Mutations in a minibinder against a tail fiber protein

Target, tail fiber protein: MKGLPRSTSRGPLARQDVVKQVVKLNKLPITVNGATGVGFGTAVLGDLPEGNILFLGAVSYVQITKATAAGVQDTFDGDYSIGSAPTADATLSGSEVDIIASTALGAATAGVSPRARGTNATQVILDNTDGSLELNLNLLIDDANISADSQSLTASGELHIVYSVLGDD

Starting binder, 67 residues: SEEFLRRLRRALREAAKTQSPHAVLVLALEMFADYRIAHEDDGMSDEEEQRLFDEAMEIYEDVIRAN

Modelled complex:
């Protein structure tokens, strides 16, 4: 088996210390609150590197399972996104969607949503010079499909990302 | 997987004629993800998937460098 190419490749990616990564989600717990409206919740996928980050592209596949969330209907629907900020309310916008845009889940069957593909159509620069930003999976559950707070669901799937930390020589 | 990589290279070469390096990268990521989903039942290990992803990214880099 040949070794993997090193970051010294001569393309545009090689000149900026590019990170090529697949992040796997294996039944990642997400707590969603929706007693009085659209359900919302977040789960941290990991830290972003310190520095100014040029996000070059991303594609995700995510499937949501209600598992033991009795206050969520088996036929739930909603949206997900991935961003440098967690969702704090029942909307997905701004830094909550800067990695993967708001993406419809698709109606679940027997408590399991279809696997939904999200993408990043816009190259973005993220300021993480203080090192505080994280990758966040943000989830909305439609108001009609949720009737309680503290509903534990899971996310499974994958995120494919390519980005560069700006400022290295 | 050789057929996928050949199709990928061809598609990226065509896209690179008219689209930015960023748009070409997004196309590569989309094609890889579609391939991954189409073959999820084939039992590809995480290591095999990572190797294929790295090869796809090498193809992207080669295409962009050539333009």
């Amino acid at each position: 088996m040949k070794g993997l190419p090193r970051s010294t490749s001569r393309g545009p990616l090689a000149r900026q210390d590019v990170v090529k990564q697949v992040v796997k989600l294996n039944k990642l717990p997400i707590t969603v609150n929706g007693a009085t409206g659209v359900g919302f919740g977040t789960a941290v996928l990991g830290d972003l590197p310190e520095g100014n980050i040029l996000f070059l592209g991303a594609v995700s596949y995510v499937q949501i399972t209600k598992a033991t969330a009795a206050g969520v209907q088996d036929t739930f629907d909603g949206d997900y996104s991935i961003g440098s900020a967690p969702t704090a309310d029942a909307t997905l916008s701004g830094s909550e969607v800067d990695i993967i845009a708001s993406t419809a889940l698709g109606a679940a069957t027997a408590g399991v949503s279809p696997r939904a593909r999200g993408t990043n159509a816009t190259q973005v620069i993220l300021d993480n010079t203080d090192g505080s930003l994280e990758l966040n999976l943000n989830l909305l559950i439609d108001d009609a499909n949720i009737s309680a707070d503290s509903q534990s669901l899971t996310a499974s799937g994958e995120l494919h990302i390519v980005y560069s930390v700006l400022g290295d020589d | 997987s050789e057929e996928f990589l050949r199709r990928l290279r061809r598609a990226l070469r065509e896209a690179a004629k008219t689209q930015s390096p960023h748009a070409v990268l997004v196309l590569a990521l989309e094609m890889f993800a579609d391939y991954r989903i189409a073959h999820e039942d084939d039992g590809m290990s995480d290591e095999e998937e990572q190797r294929l992803f790295d090869e796809a990214m090498e193809i992207y880099e080669d295409v962009i460098r050539a333009n």

None of these binders was made or assayed; their structures and binding effects are all computed predictions.

1. The first candidate, A33L/E40A, was predicted to bind about as well as the starting design. In binder helix 2, A33 had rested against target Y61, and the larger leucine also reached V59 and H160. Alanine at loop position 40 gave up a salt bridge to target R115. The binder shifted, losing the contacts of its I37, E49 and M57 with target R115, K24 and K20, respectively. Added packing may have offset these losses, and the starting design remained the running best.

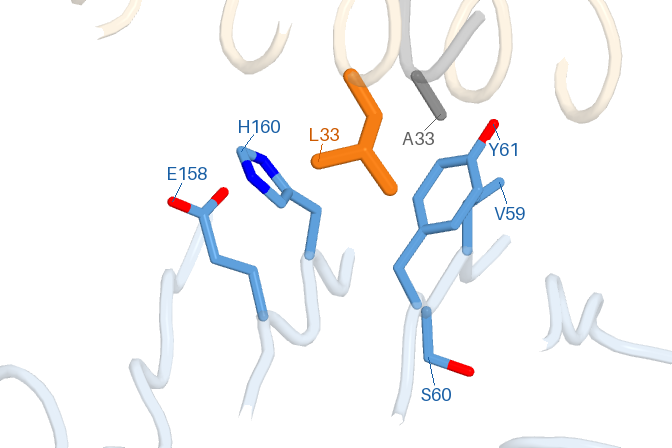
A33L beside target V59, Y61 and H160, with the old side chain in gray, the new one in orange and target residues in blue. Each close-up shows one of several predicted models, with close polar atoms joined by dashes; some don't hold up in repeat predictions, and the text doesn't count them.

2. Predicted binding was worse with L29S/A33G, and the pair was dropped. Binder L29, in helix 2, had covered a hydrophobic strand surface formed by target G57, A58, V59 and V162, while A33 met target Y61. The candidate could not be placed reliably on the target. Serine is probably too small and polar to cover that surface, and glycine can destabilize a helix, although the two effects were not separated.

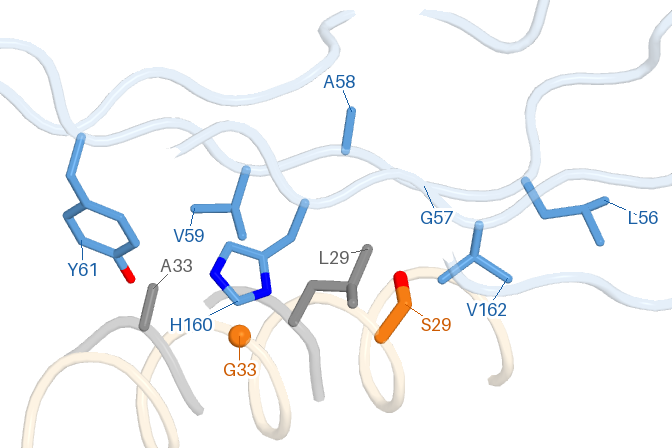
L29S and A33G with target G57, A58, V59, Y61 and V162.

3. R51V was predicted to bind better and became the running best. Neither arginine nor valine at this helix 3 position made a lasting contact with the target, and elsewhere binder H22 lost its hydrogen bond to the backbone of target L56. The contacts therefore did not explain the gain, which may have been an indirect effect on the binder itself.

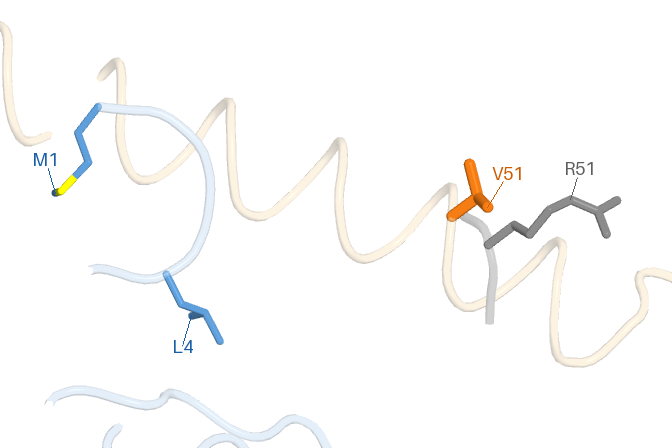
R51V shown with target M1 and L4.

4. D62E left predicted binding essentially unchanged and was not kept. The mutation lengthened an acidic side chain in helix 3, and neither form engaged the target consistently. Binder E30 picked up packing against target V59, with no evident benefit. A neutral result was consistent with a conservative exchange outside the contact surface.

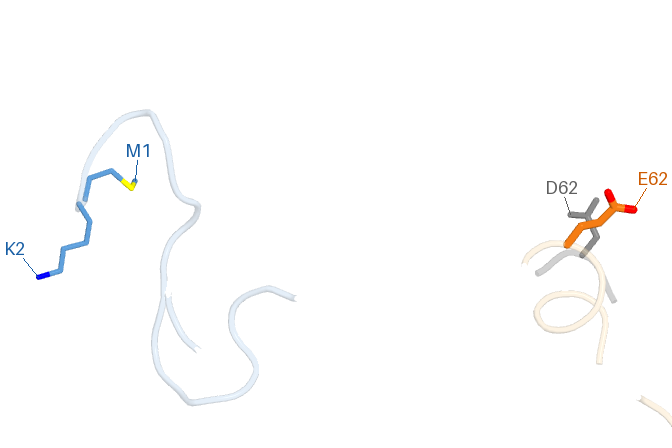
D62E shown with target M1 and K2.

5. The candidate carrying H22L was predicted to bind worse than the running best. Binder H22, in helix 2, had formed a hydrogen bond to target N120 and lain against T122 and Q123 in the same target loop. With leucine, no dependable binding mode emerged. Because this was a single mutation, it tied the loss to position 22, plausibly because a hydrocarbon side chain cannot hydrogen-bond to this polar loop. Histidine was retained.

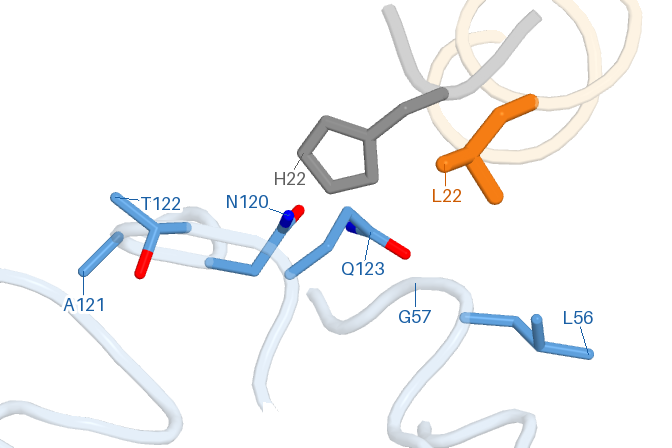
H22L near target L56, N120, T122 and Q123.

6. With I37L, the binder was predicted to bind about as well as before. Isoleucine at this helix 2 position had touched target Y61 and R115, whereas leucine kept only Y61. Binder E30, A33 and M57 gained contacts with target V59, H160 and L13, respectively. A hydrophobic residue of the same size but different branching thus appeared to redistribute packing without improving it, and I37 stayed.

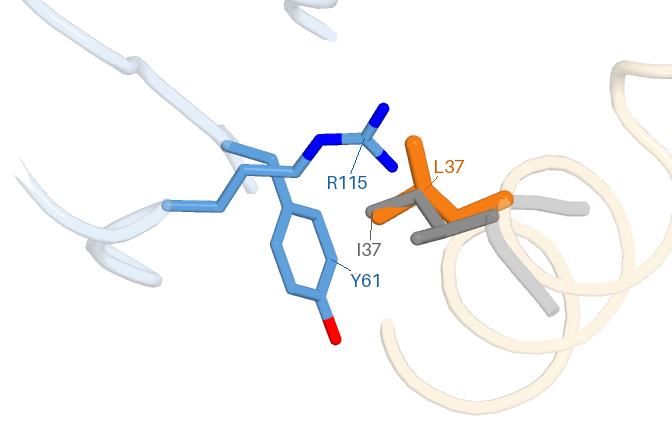
I37L beside target Y61 and R115.

7. E58H/R65P gave worse predicted binding and was set aside. Neither of these helix 3 residues had held a stable target contact in the running best, and the candidate's position on the target was uncertain, so no particular lost interaction accounted for the result. Proline lacks the backbone amide hydrogen that a helix uses and may have frayed the end of helix 3, but a contribution from E58H could not be excluded.

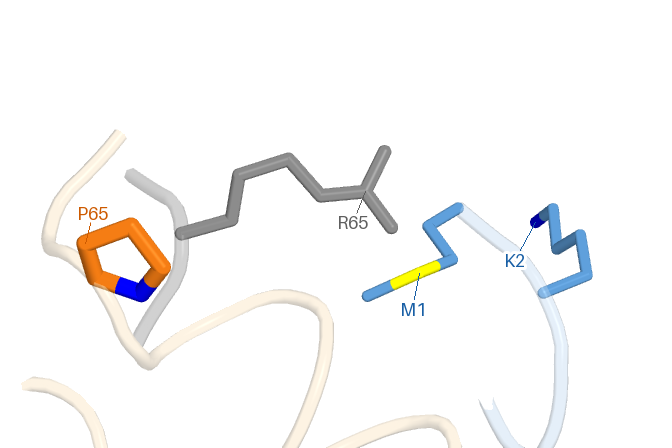
R65P with target M1 and K2, the candidate superimposed on the pose of the earlier design.

8. The V26L/D34A candidate was predicted to bind worse, leaving the running best unchanged. In helix 2, binder V26 had sat against target T119, and D34 had made both a hydrogen bond to target Y61 and a salt bridge to R117. Alanine can supply neither polar interaction, which offered a likely explanation, though the bulkier leucine might also have fitted poorly. The modelled complex was too uncertain to distinguish between these possibilities.

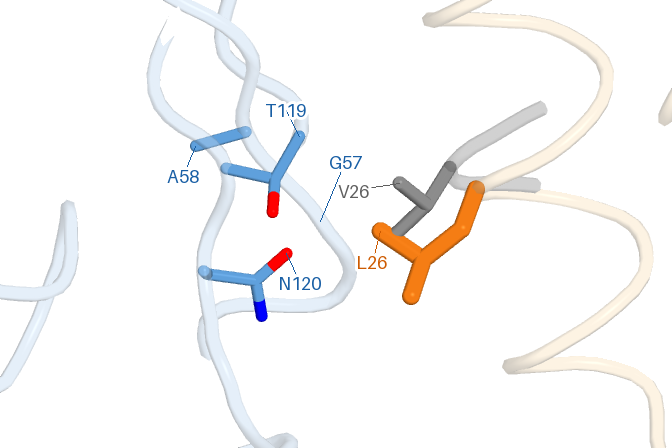
V26L near target G57, A58, T119 and N120.

9. Better binding was predicted for F32H/D54E, and both mutations joined R51V in the running best. In helix 2, binder F32 had packed against target H160, and histidine formed a hydrogen bond to that residue instead. In helix 3, D54 had made no persistent contact, while the longer glutamate just grazed the oppositely charged target K20. Binder L25, E30 and A33 also gained packing with target L13, V59 and H160, respectively. The hydrogen bond, the charge attraction or the broader packing could each have helped, and neither mutation could be credited alone.

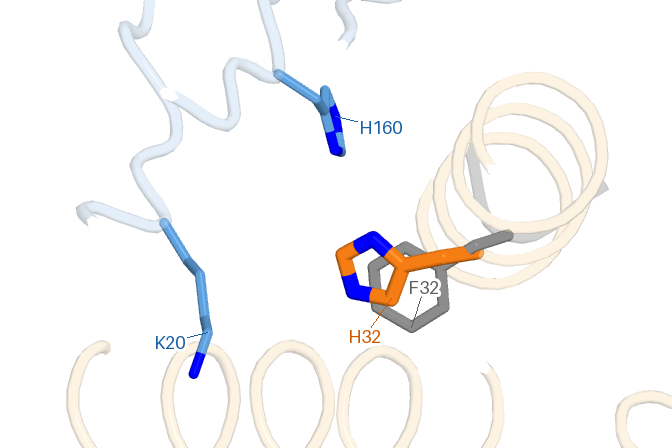
F32H with target K20 and H160.

10. A33Q/Y60L was predicted to bind worse than the new running best and was not carried forward. Glutamine at binder position 33 kept the contacts with target Y61 and H160, added S60 and hydrogen-bonded to R117, but neighboring binder D34 lost its hydrogen bond to Y61. In helix 3, leucine failed to maintain the packing of Y60 against target P12 and L13. Binder L25 also exchanged target L13 for G57, and E30 left target T119. The loss of the large aromatic ring, a disturbance around D34, or both may have outweighed the new contacts.

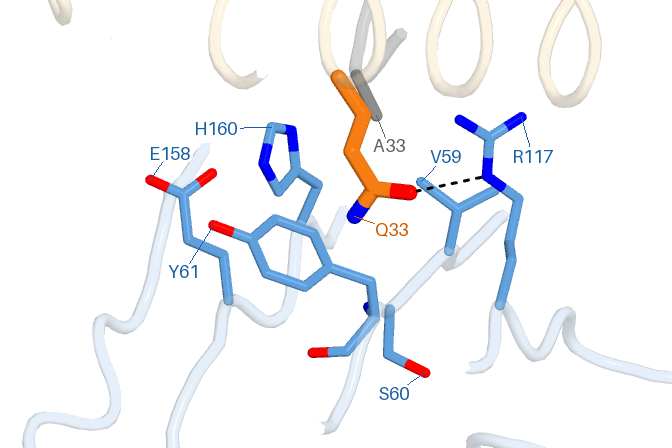
A33Q among target S60, Y61, R117 and H160.

11. For H22N/Y60F, predicted binding was far worse, and neither mutation was kept. Binder N22 hydrogen-bonded to the backbone of target L56 and still touched Q123, but lacked the histidine's contacts with N120 and T122. Binder F60 no longer held target P12 and L13, and nearby I64 also lost P12. New contacts from binder L25 and V26 to target V162 and A121 evidently did not compensate. Phenylalanine differs from tyrosine only by a hydroxyl, so an aromatic ring alone may be insufficient here, although the change at position 22 confounded that reading.

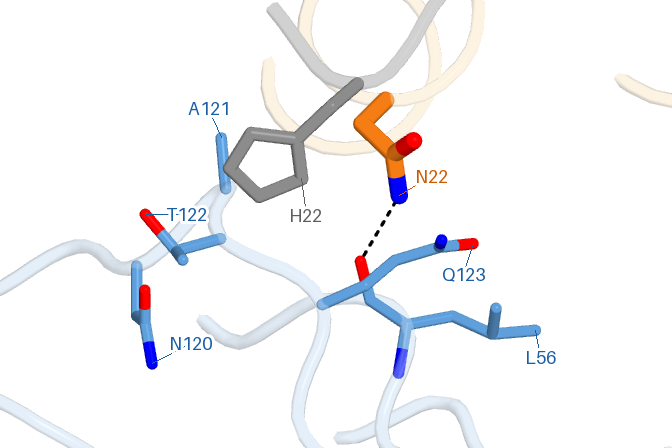
H22N near target L56, N120, T122 and Q123.

12. A33G/R36E made no appreciable difference to predicted binding, and the running best stood. Binder R36, in helix 2, had paired with target E158 while lying close to the like charge of K24. Glutamate formed a salt bridge with target R10 instead, and G33 only brushed target Y61, E158 and H160. The binder moved, gaining contacts with target V162, K20 and Y61 through its L25, L29 and E30, and losing others with target T122, L13 and T119. The rearrangement seemed to accommodate the charge reversal. The tolerance of glycine here also pointed to L29S as the likelier cause of the decline in candidate 2.

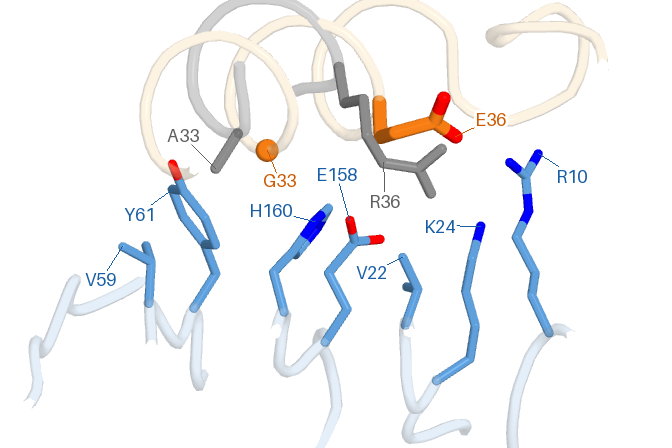
R36E and A33G with target R10, K24, Y61, E158 and H160.

13. The single mutation D46E was predicted to bind worse and was discarded. Aspartate at this helix 3 position had formed a salt bridge with target K24, whereas glutamate found no regular partner. Binder L25 and I64 also lost their packing against target L13 and P12. Since the charge was unchanged, the result suggested that side-chain length mattered, with one extra methylene carrying the carboxylate out of position.

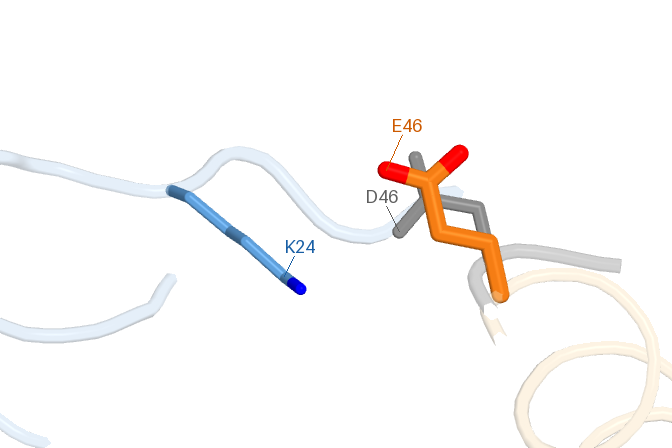
D46E beside target K24.

14. The binder bearing H22K/V26K was predicted to bind far worse, so H22 and V26 were retained. Binder K22 touched target Q123 but lost the hydrogen bond to N120 and the packing on T122, while K26 still lay against target T119. Binder L29, E30 and I64 lost contacts with target A58, T119 and P12, although E30 gained a salt bridge to target R117 and R36 reached target H160. Two long, positively charged side chains probably suited this uncharged patch poorly. As in candidates 5 and 11, replacing H22 accompanied a decline.

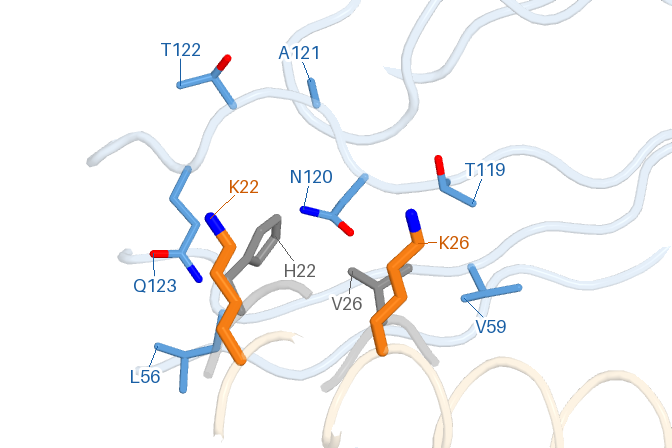
H22K and V26K with target T119, N120, T122 and Q123.

15. Far worse binding was predicted for L25Y/R65F, which was not adopted. Binder L25, in helix 2, had nestled against target L13 and L56, and R65 in this running best lay against target S9 and R10. The candidate had no well-defined placement on the target. Tyrosine may have been too bulky and polar for the space beside the two leucines, but the effect of putting phenylalanine next to a polar target loop was not tested separately.

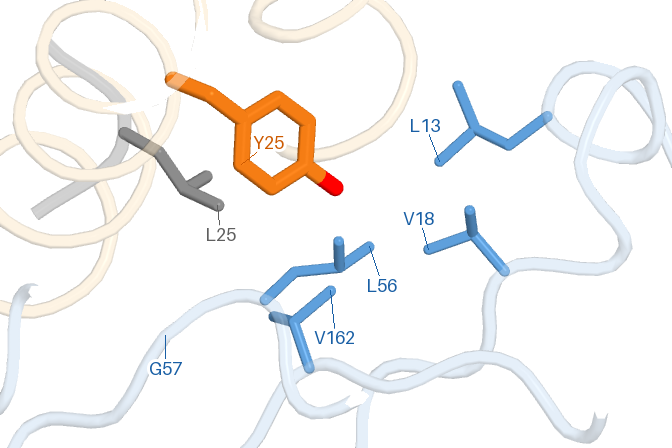
L25Y among target L13, V18, L56 and V162.

16. H32F/E49I was predicted to bind far better and became the running best. The restored binder F32 packed against target H160 in place of the histidine's hydrogen bond. In helix 3, I49 traded the glutamate's salt bridge with target K24 for hydrophobic contact with strand residue V22. Binder R36 gained packing on target Y61 and E158, H22 left target N120 and T122 to hydrogen-bond with the L56 backbone, and V26 lost target T119. Burying nonpolar surface at V22 plausibly contributed more than the salt bridge had, though the two mutations were not isolated.

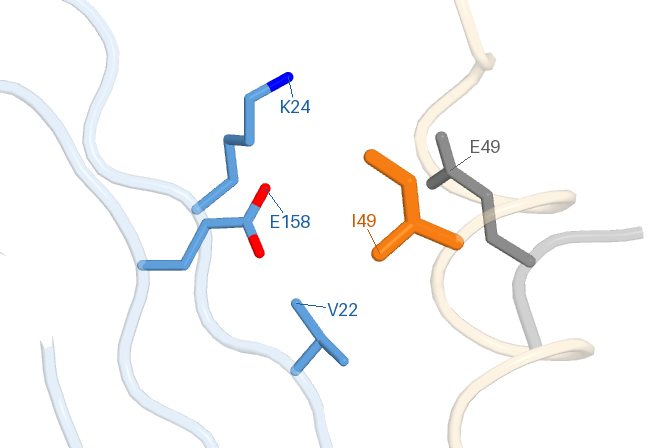
E49I with target V22, K24 and E158.

Candidate 16 was the best design overall and was predicted to bind far better than the starting design. Because position 32 had returned to phenylalanine, its net mutations were E49I/R51V/D54E, all in helix 3. Its interface was modelled with confidence.

Final binder: SEEFLRRLRRALREAAKTQSPHAVLVLALEMFADYRIAHEDDGMSDEEIQVLFEEAMEIYEDVIRAN

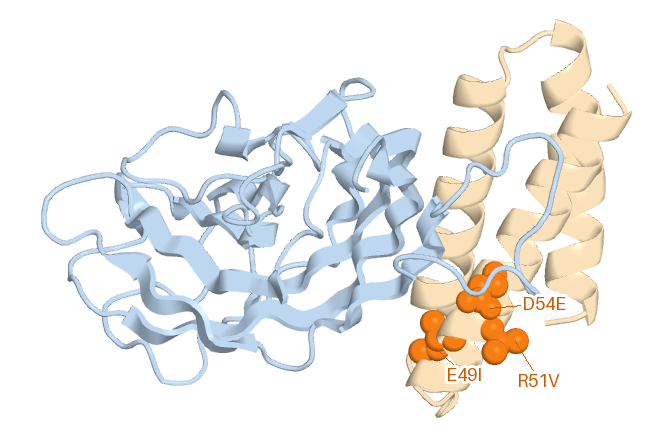
The final complex, with the target in pale blue, the binder in pale orange and side chains that differ from the starting design as orange spheres.

Taken together, the predictions favored a hydrophobic face spread over two binder helices and laid across the target's strands. From helix 2, L25 met target L56, L29 covered target G57 to V59, and F32 rested on target H160. From helix 3, I49 met target V22, F53 spanned target K20 to V22, H160 and I161, and M57 and Y60 reached target V162 and L13, respectively. Valine was preferred to arginine at binder position 51, for reasons the contacts did not reveal.

Around this face, the predictions favored well-matched polar residues: histidine at binder position 22 near target L56 and Q123, the short aspartate at 46 for target K24, and probably aspartate at 34 for target R117. Binder R36, E40 and E61 added salt bridges to target E158, R115 and K20, and Q50 hydrogen-bonded to the target backbone at K20 and V22. Binder positions 33, 36, 37 and 40 tolerated some substitutions. The clearest changes to avoid were replacing H22 with leucine and lengthening D46. On the weaker evidence of paired mutations, the predictions also disfavored other replacements of H22, a small polar residue at 29, larger residues at 25 or 26, loss of Y60, and proline near the end of helix 3.